# Editing a minibinder against an Enterobacter HNH protein

The target is an Enterobacter protein containing an HNH endonuclease signature motif, possibly just one domain of it. The binder is a 90-residue helical minibinder.

Target sequence: MEYFKQTQYENYEVSNYGTVRNTKNGKVLEGGISKSSGYRKVSLSVGNKGSKKTVTHEVHRLVAETFLGQHKGLVVDHIDDNPLNNEVSNLRWITQSENILKAKRK

Starting binder: NKNKLKLDKKEEKKAHKYMDKLINKHGEYNMEKDKGKKKRILKKYISLLKEAIKVFKEIKKENPKVKEIEEGIKDLEKELKKRKKELKKQ

Predicted starting complex, target first:
């Protein structure tokens, strides 16, 4: 069952499946895939009318921040090692040390 | 009204409340490293899954034409089966 929750960005919701939508017009943002990281990212229009800016945000971070809370100093891990699987059940906050160790074991 | 095609606001809010509880408990499970604490969290998560399934089935009784709630029940039952197997291996 898909469940949308308000993100830190006023006009954007994200689902537990990793779907990002604009709350004003209902449009789903497909975004793109970073060639360097392999992560899915979206471009969000933030701020007030007349001073709006474009912010790029990684979808997996947006999902984890919205559903699992903010964890300053931690990074978001894909449990199955698939950088495009952004379902919240596949995400966890880990330390930098754990992330480095995980990368060495591969 | 059993002919409605979507949940009313109260029913939707109740379903979302349980989904949020499940997501948070599963997040706790995934972050915990102590084997004993992790097993206790898994037991609580399984208990919460059973409770959520009961609530979703009650909502389905009043909303037999709402496909979303039936799909939600199927997803929760699949997750419950998976986690019971995981607990048995510990």
């Amino acid at each position: 069952m898909e469940y949308f929750k308000q993100t830190q960005y006023e006009n954007y919701e994200v689902s537990n499946y990793g779907t990002v939508r604009n709350t004003k017009n209902g449009k789903v943002l497909e975004g793109g895939i970073s060639k360097s990281s392999g992560y899915r990212k979206v471009s969000l229009s933030v701020g007030n009318k007349g001073s709006k800016k474009t912010v790029t945000h990684e979808v997996h971070r947006l999902v984890a921040e919205t559903f699992l809370g903010q964890h300053k100093g931690l990074v978001v891990d894909h449990i199955d090692d698939n950088p495009l699987n952004n379902e919240v059940s596949n995400l966890r906050w880990i330390t930098q040390s754990e992330n480095i160790l995980k990368a060495k074991r591969k | 009204n059993k002919n409605k095609l979507k949940l009313d606001k109260k029913e939707e809010k109740k379903a979302h409340k349980y989904m949020d509880k499940l997501i948070n408990k599963h997040g706790e499970y995934n972050m915990e490293k102590d084997k004993g604490k992790k097993k206790r969290i898994l037991k609580k998560y399984i208990s919460l899954l059973k409770e959520a399934i009961k609530v979703f089935k009650e909502i389905k009784k009043e909303n037999p034409k709402v496909k979303e709630i039936e799909e939600g029940i199927k997803d929760l039952e699949k997750e419950l089966k998976k986690r019971k197997k995981e607990l048995k291996k510990q």

The target's site includes an N-terminal stretch (M1, Y3, K5), a hydrophobic patch (F67, L68, V88), a strand (L91 to W93) and nearby residues such as Y17, H71, L74, E87, S89 and E98. All structures and effects described here come from computer modelling, not measurement.

Each step edits the binder and is compared with the baseline, the best design so far.

## Step 1

Q: What happens with E68K and E79L, both in helix 3?

A: Predicted affinity is higher, and the pair becomes the baseline. K68 rests against target M1 as the glutamate did, and neither side chain at binder position 79 makes a steady contact. Elsewhere, binder H26 gains hydrogen bonds to the backbone of target V88 and L91, and binder N30 meets target R92, while binder M19 leaves target M1 and binder M31 leaves target W93. Shedding negative charge may help the binder settle differently, but neither edit can be credited alone.

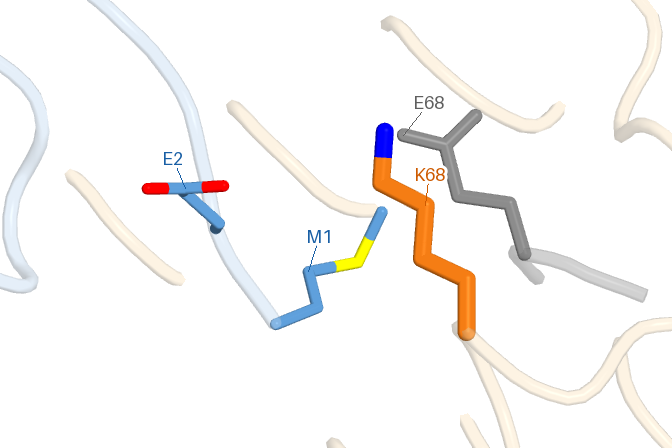
E68K beside target M1 and E2, with the old side chain gray, the new one orange and target residues blue. Each close-up shows one of several predicted models, with close polar atoms joined by dashes; the text follows the consensus of the predictions, so the two can differ.

## Step 2

Q: How does the binder fare with L7M, in a loop, and G72S, in helix 3?

A: Predicted binding is reduced, so the baseline stands. Both positions go from grazing target M1 to packing against it, and S72 hydrogen-bonds to its backbone. Binder K68 loses its own contact with M1, so the new side chains may simply displace an existing partner.

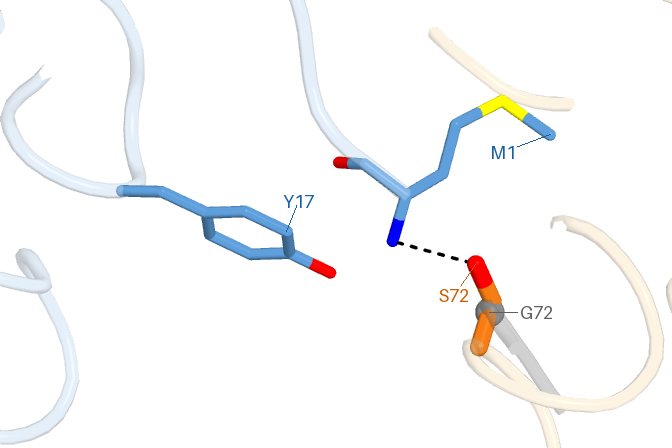
G72S with target M1 and Y17.

## Step 3

Q: What comes of A15D in helix 1 with D75E in helix 3?

A: The pair is predicted to impair binding and is dropped. D15 keeps alanine's packing on target M1 and adds a hydrogen bond to its backbone. E75 gives up aspartate's hydrogen bond to target Y17 and sits near target E87, where like charges probably repel. Binder L7 and I69 also meet M1, while binder F56 leaves it.

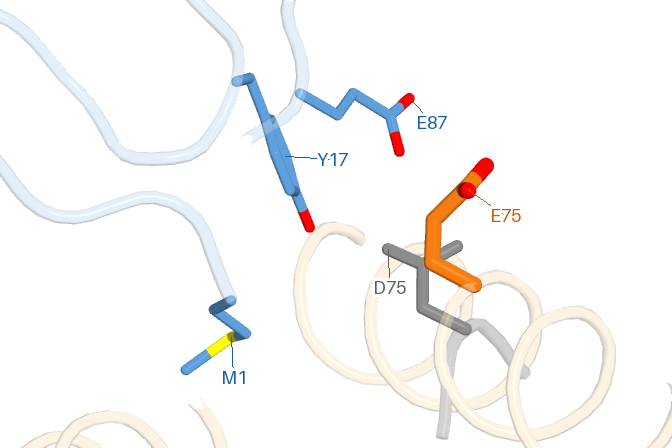
D75E with target M1, Y17 and E87.

## Step 4

Q: What does M31Y do in helix 1?

A: Predicted affinity is much lower, and methionine stays. It packs against target L74, which tyrosine only brushes. A flexible chain may fit here more easily than a rigid ring, though the weakened contact hardly explains so large a drop.

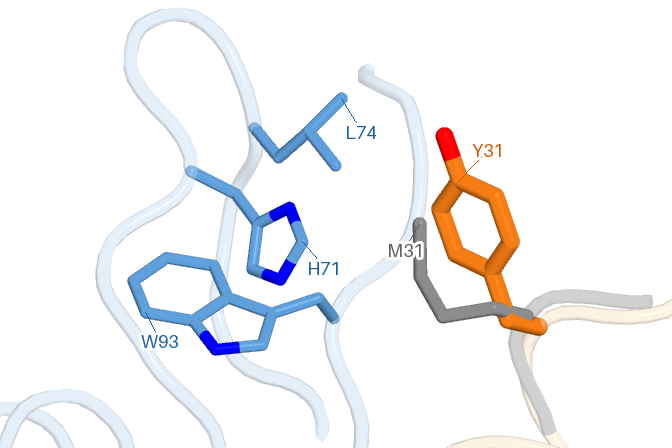
M31Y with target H71, L74 and W93.

## Step 5

Q: What if L7M is paired with D20N in helix 1?

A: This is predicted to destabilize the complex greatly, and the baseline is retained. M7 again lies more fully against target M1. Binder D20 hydrogen-bonds to and packs against target Y3, and forms a salt bridge with target K5. Neutral asparagine hydrogen-bonds to both but loses the packing and the salt bridge. The missing charge is a plausible cause, although this step cannot separate the edits.

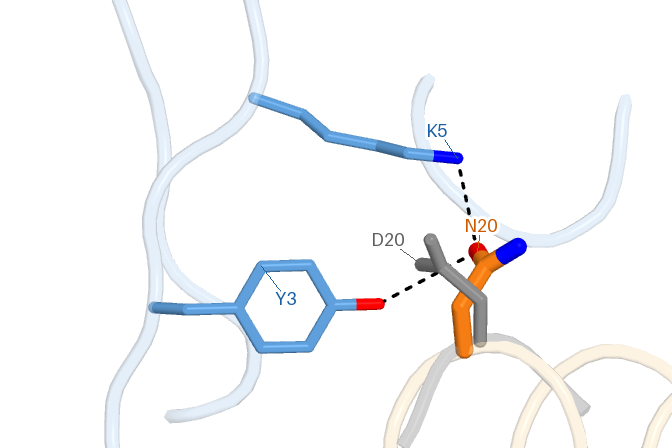
D20N with target Y3 and K5.

## Step 6

Q: What follows from S47A in helix 2 and D75H in helix 3?

A: Predicted binding is improved, and both edits enter the baseline. Binder position 47 has no steady target contact before or after. At 75, aspartate's hydrogen bond to target Y17 gives way to histidine packing on that ring and hydrogen-bonding to target E87. Histidine seems suited to an aromatic and an acidic neighbour, though alanine may also contribute by favoring the helix.

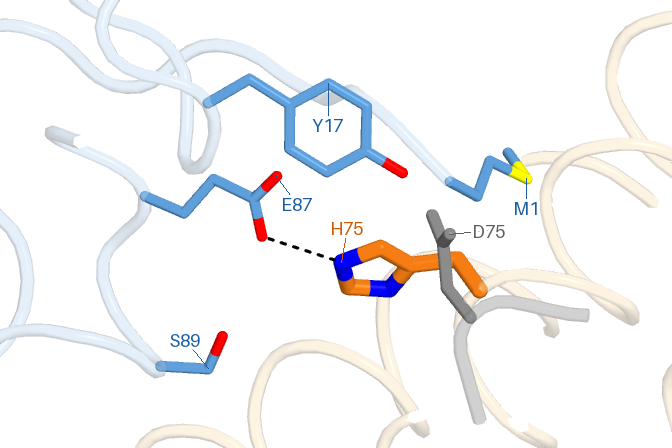
D75H with target M1, Y17, E87 and S89.

## Step 7

Q: What is the effect of D20S in helix 1 with L79A in helix 3?

A: Predicted affinity is lower, so neither is kept. S20 loses aspartate's hold on target Y3 and K5. Binder L79 packs against target S89 in the current baseline, and alanine scarcely reaches it. New contacts may soften the loss: binder K78 forms a salt bridge with target E87, and binder N30 and R83 hydrogen-bond to the backbone of target W93 and S89, respectively.

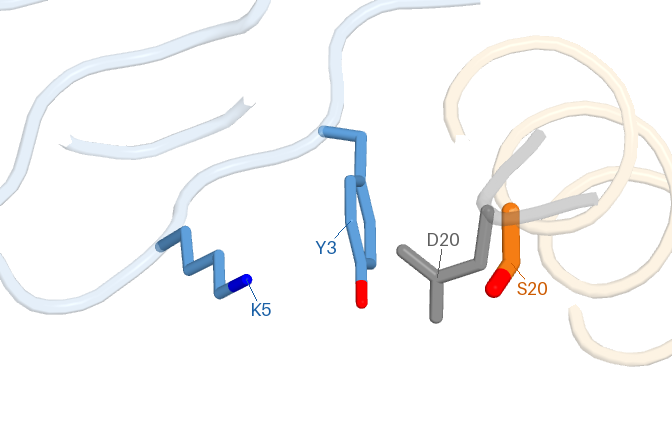
D20S with target Y3 and K5.

## Step 8

Q: How do M31F in helix 1 and H75N in helix 3 turn out?

A: Together they are predicted to impair binding, and the baseline holds. F31 keeps the contact methionine now makes with target H71 and adds target W93. N75 hydrogen-bonds to target Y17 but loses histidine's ring packing and its bond to target E87. Either those losses or a poorly fitting ring at 31 could be responsible.

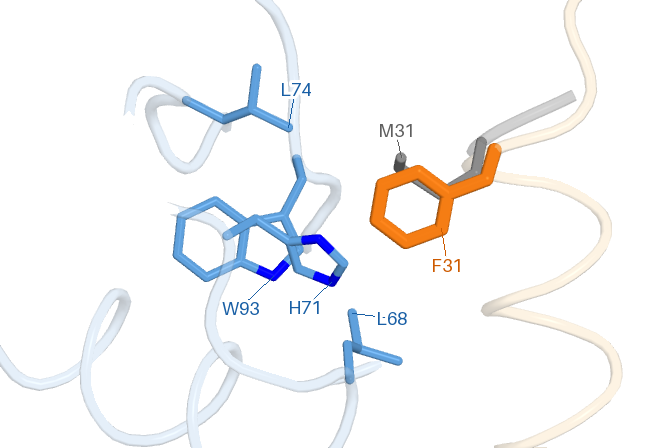
M31F with target L68, H71, L74 and W93.

## Step 9

Q: What about H75D and L79K, a turn apart in helix 3?

A: Predicted binding is essentially unchanged, and the baseline is not replaced. D75 loses histidine's contacts with target Y17 and E87 and brings a like charge near the latter. K79 trades packing on target S89 for a salt bridge with that same E87, which may offset the cost. Binder M19 and M31 also pick up target M1 and L74, respectively.

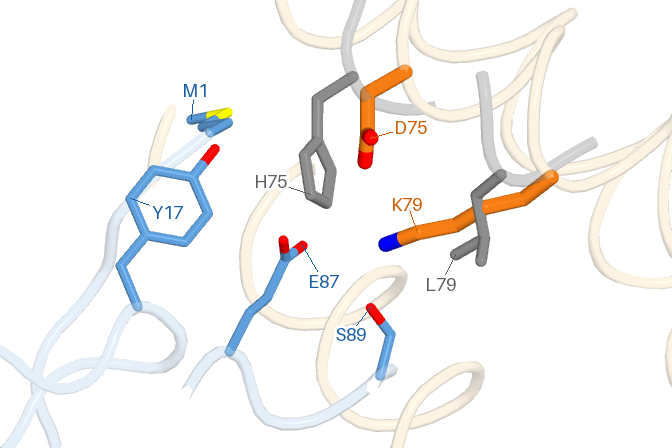
H75D and L79K with target M1, Y17, E87 and S89.

## Step 10

Q: Where does H26R, in helix 1, lead?

A: Predicted binding is sharply reduced, and histidine is retained. It nestles against target L68 and S89 and hydrogen-bonds to the backbone of target V88 and L91. With arginine, the model cannot place the binder reliably, so its contacts are unknown. The longer, charged chain may not fit where the compact ring does.

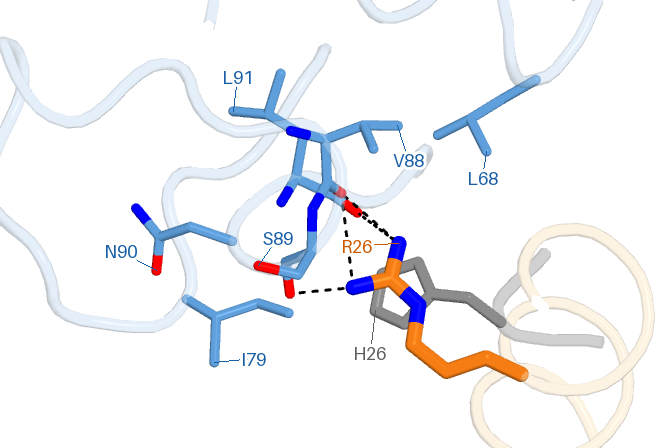
H26R with target L68, I79 and V88 to L91.

## Step 11

Q: What results from M19F in helix 1 and L79F in helix 3?

A: Predicted affinity is far lower, and both are discarded. F19 keeps methionine's contact with target Y3 and adds target M1, while F79 lies against target S89 as leucine does. The contacts do not explain the drop, though extra bulk at either position might strain the fit.

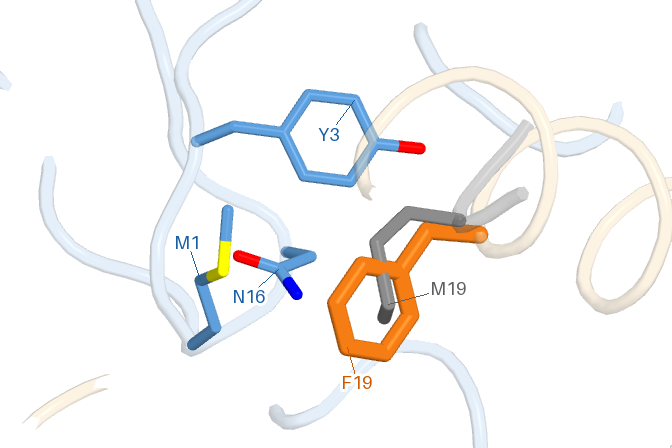
M19F with target M1, Y3 and N16.

## Step 12

Q: What does H16I do in helix 1?

A: It is predicted to stabilize the complex and joins the baseline. Both side chains pack against target Y3, so the partner is the same. Hydrophobic isoleucine may cover the tyrosine ring better, without the cost of shielding histidine's polar nitrogens from water.

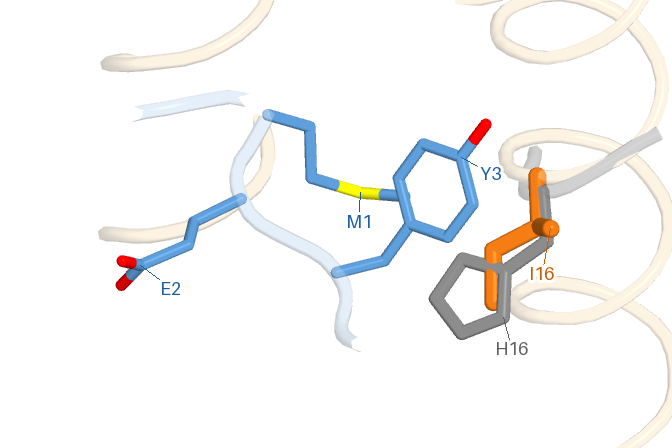
H16I with target M1, E2 and Y3.

## Step 13

Q: How does A15L in helix 1 fare alongside K68Q in helix 3?

A: Predicted binding is reduced, leaving the baseline in place. L15 touches target M1 as alanine does, while Q68 keeps little of lysine's contact with it. Binder M31 gains contact with target L74. Losing lysine's reach or charge may matter, but so may the added bulk at 15.

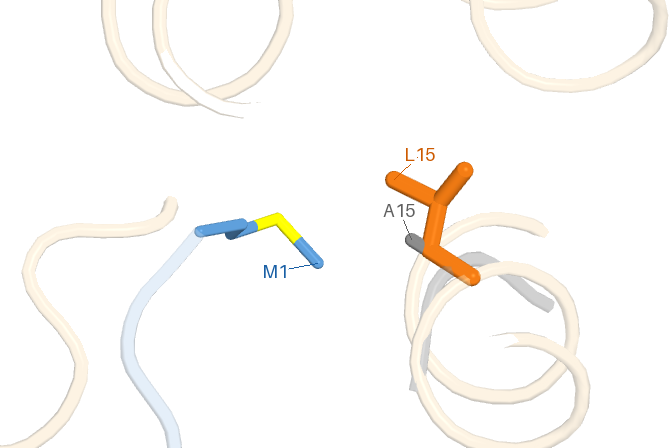
A15L with target M1.

## Step 14

Q: What happens with K68H alone, in helix 3?

A: The edit is predicted to impair binding, so lysine stays. Histidine still packs against target M1, and binder I16 and M31 gain contacts with target M1 and L74, respectively. These contacts do not explain the loss. A positive charge may be useful near target E2, which would fit the earlier results with glutamate and glutamine, although no salt bridge is seen.

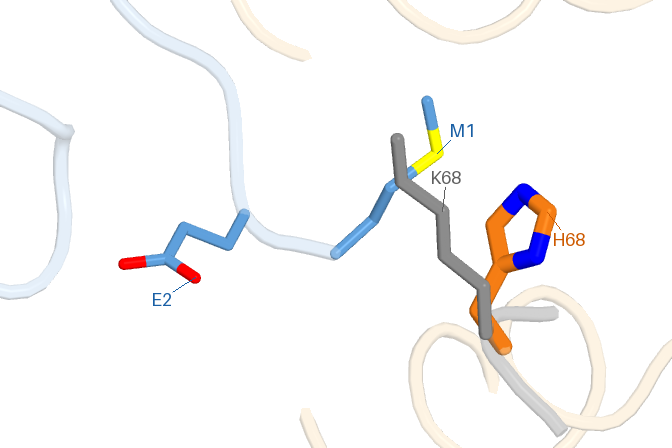
K68H with target M1 and E2.

## Step 15

Q: What comes of M19Q in helix 1 and E71Q in helix 3?

A: Predicted affinity is lower, and neither edit is carried forward. Q19 stays against target Y3, also meets target M1 and hydrogen-bonds to its backbone. Binder E71 packs against and hydrogen-bonds to target Y17, whereas Q71 has no steady partner. That loss, or the added polarity at 19, may outweigh new packing by binder L7, H26 and H75 on target M1, L68 and E87, respectively.

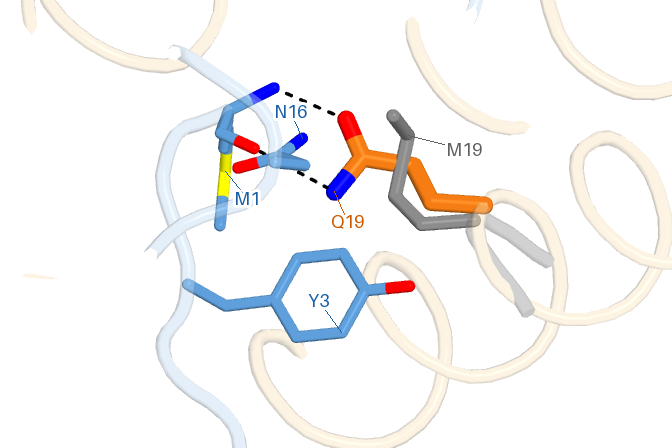
M19Q with target M1, Y3 and N16.

## Step 16

Q: What does D20N do by itself in helix 1?

A: It is predicted to destabilize the complex severely, and aspartate remains. Asparagine keeps the packing and hydrogen bond with target Y3, and binder I16 gains target M1, but the salt bridge to target K5 becomes a neutral hydrogen bond. With shape nearly constant, charge is the likely cause. Serine also lacks that charge, and its milder loss in step 7 may reflect the new contacts formed there.

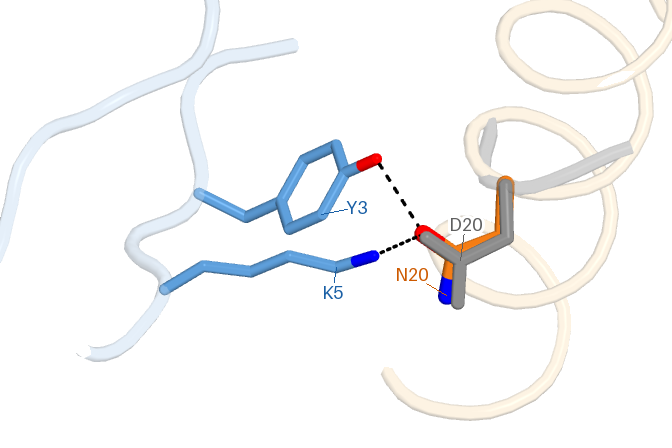
D20N with target Y3 and K5.

## Step 17

Q: What is the effect of H26L in helix 1?

A: Predicted affinity is much lower, and the edit is rejected. Leucine still touches target S89, but its side chain cannot make histidine's hydrogen bonds to the backbone of target V88 and L91. Binder H75 also loses target Y17 and E87, and binder L79 loses S89, although binder M31 gains target W93. Histidine's bonds may therefore help position the wider interface.

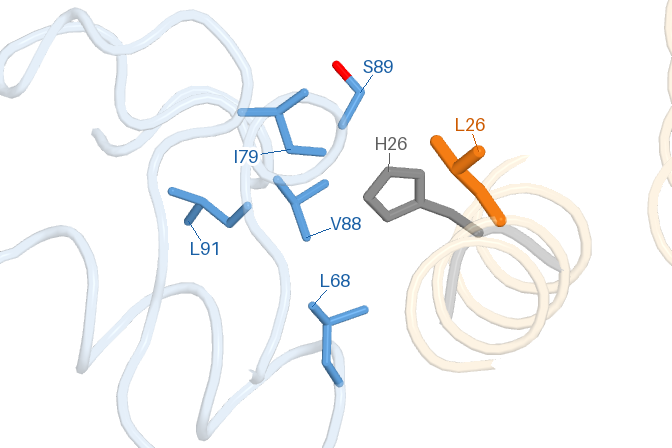
H26L with target L68, I79, V88, S89 and L91.

## What this target wants

The best design is the baseline from step 12, carrying H16I, S47A, E68K, D75H and E79L. Its predicted binding is greatly improved over the start, and its interface is modelled with confidence.

Final binder: NKNKLKLDKKEEKKAIKYMDKLINKHGEYNMEKDKGKKKRILKKYIALLKEAIKVFKEIKKENPKVKKIEEGIKHLEKLLKKRKKELKKQ

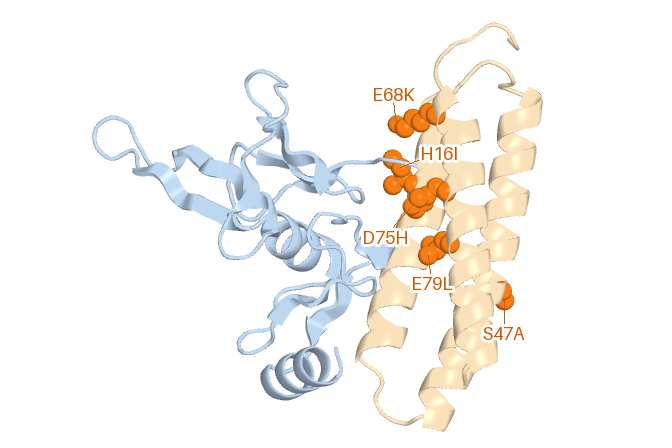
The final complex, with the target pale blue, the binder pale orange and side chains that differ from the start as orange spheres.

The predictions most clearly favor two features of binder helix 1: a negatively charged D20 facing target K5 and Y3, and a compact, polar H26 bonding to the backbone of target V88 and L91. They also favor hydrophobic I16 against target Y3. Binder M19 and I23 join it there, and I23 extends to target F67 and V88. Neither I23 nor the binder's N30 and K33, which meet target R92 and E98, is tested by an edit.

On helix 3, the predictions favor K68 beside target M1. With less certainty, since the edits come in pairs, they favor E71 and H75 against target Y17, H75 bonding to target E87, and L79 against target S89.

The predictions argue against neutralizing binder D20, replacing H26 with arginine or leucine, or putting tyrosine at 31. More tentatively, they discourage phenylalanines at 19 and 79 together, and an uncompensated acid near target E87. Extra contacts with target M1 are a poor guide, since they repeatedly appear in designs with lower predicted affinity.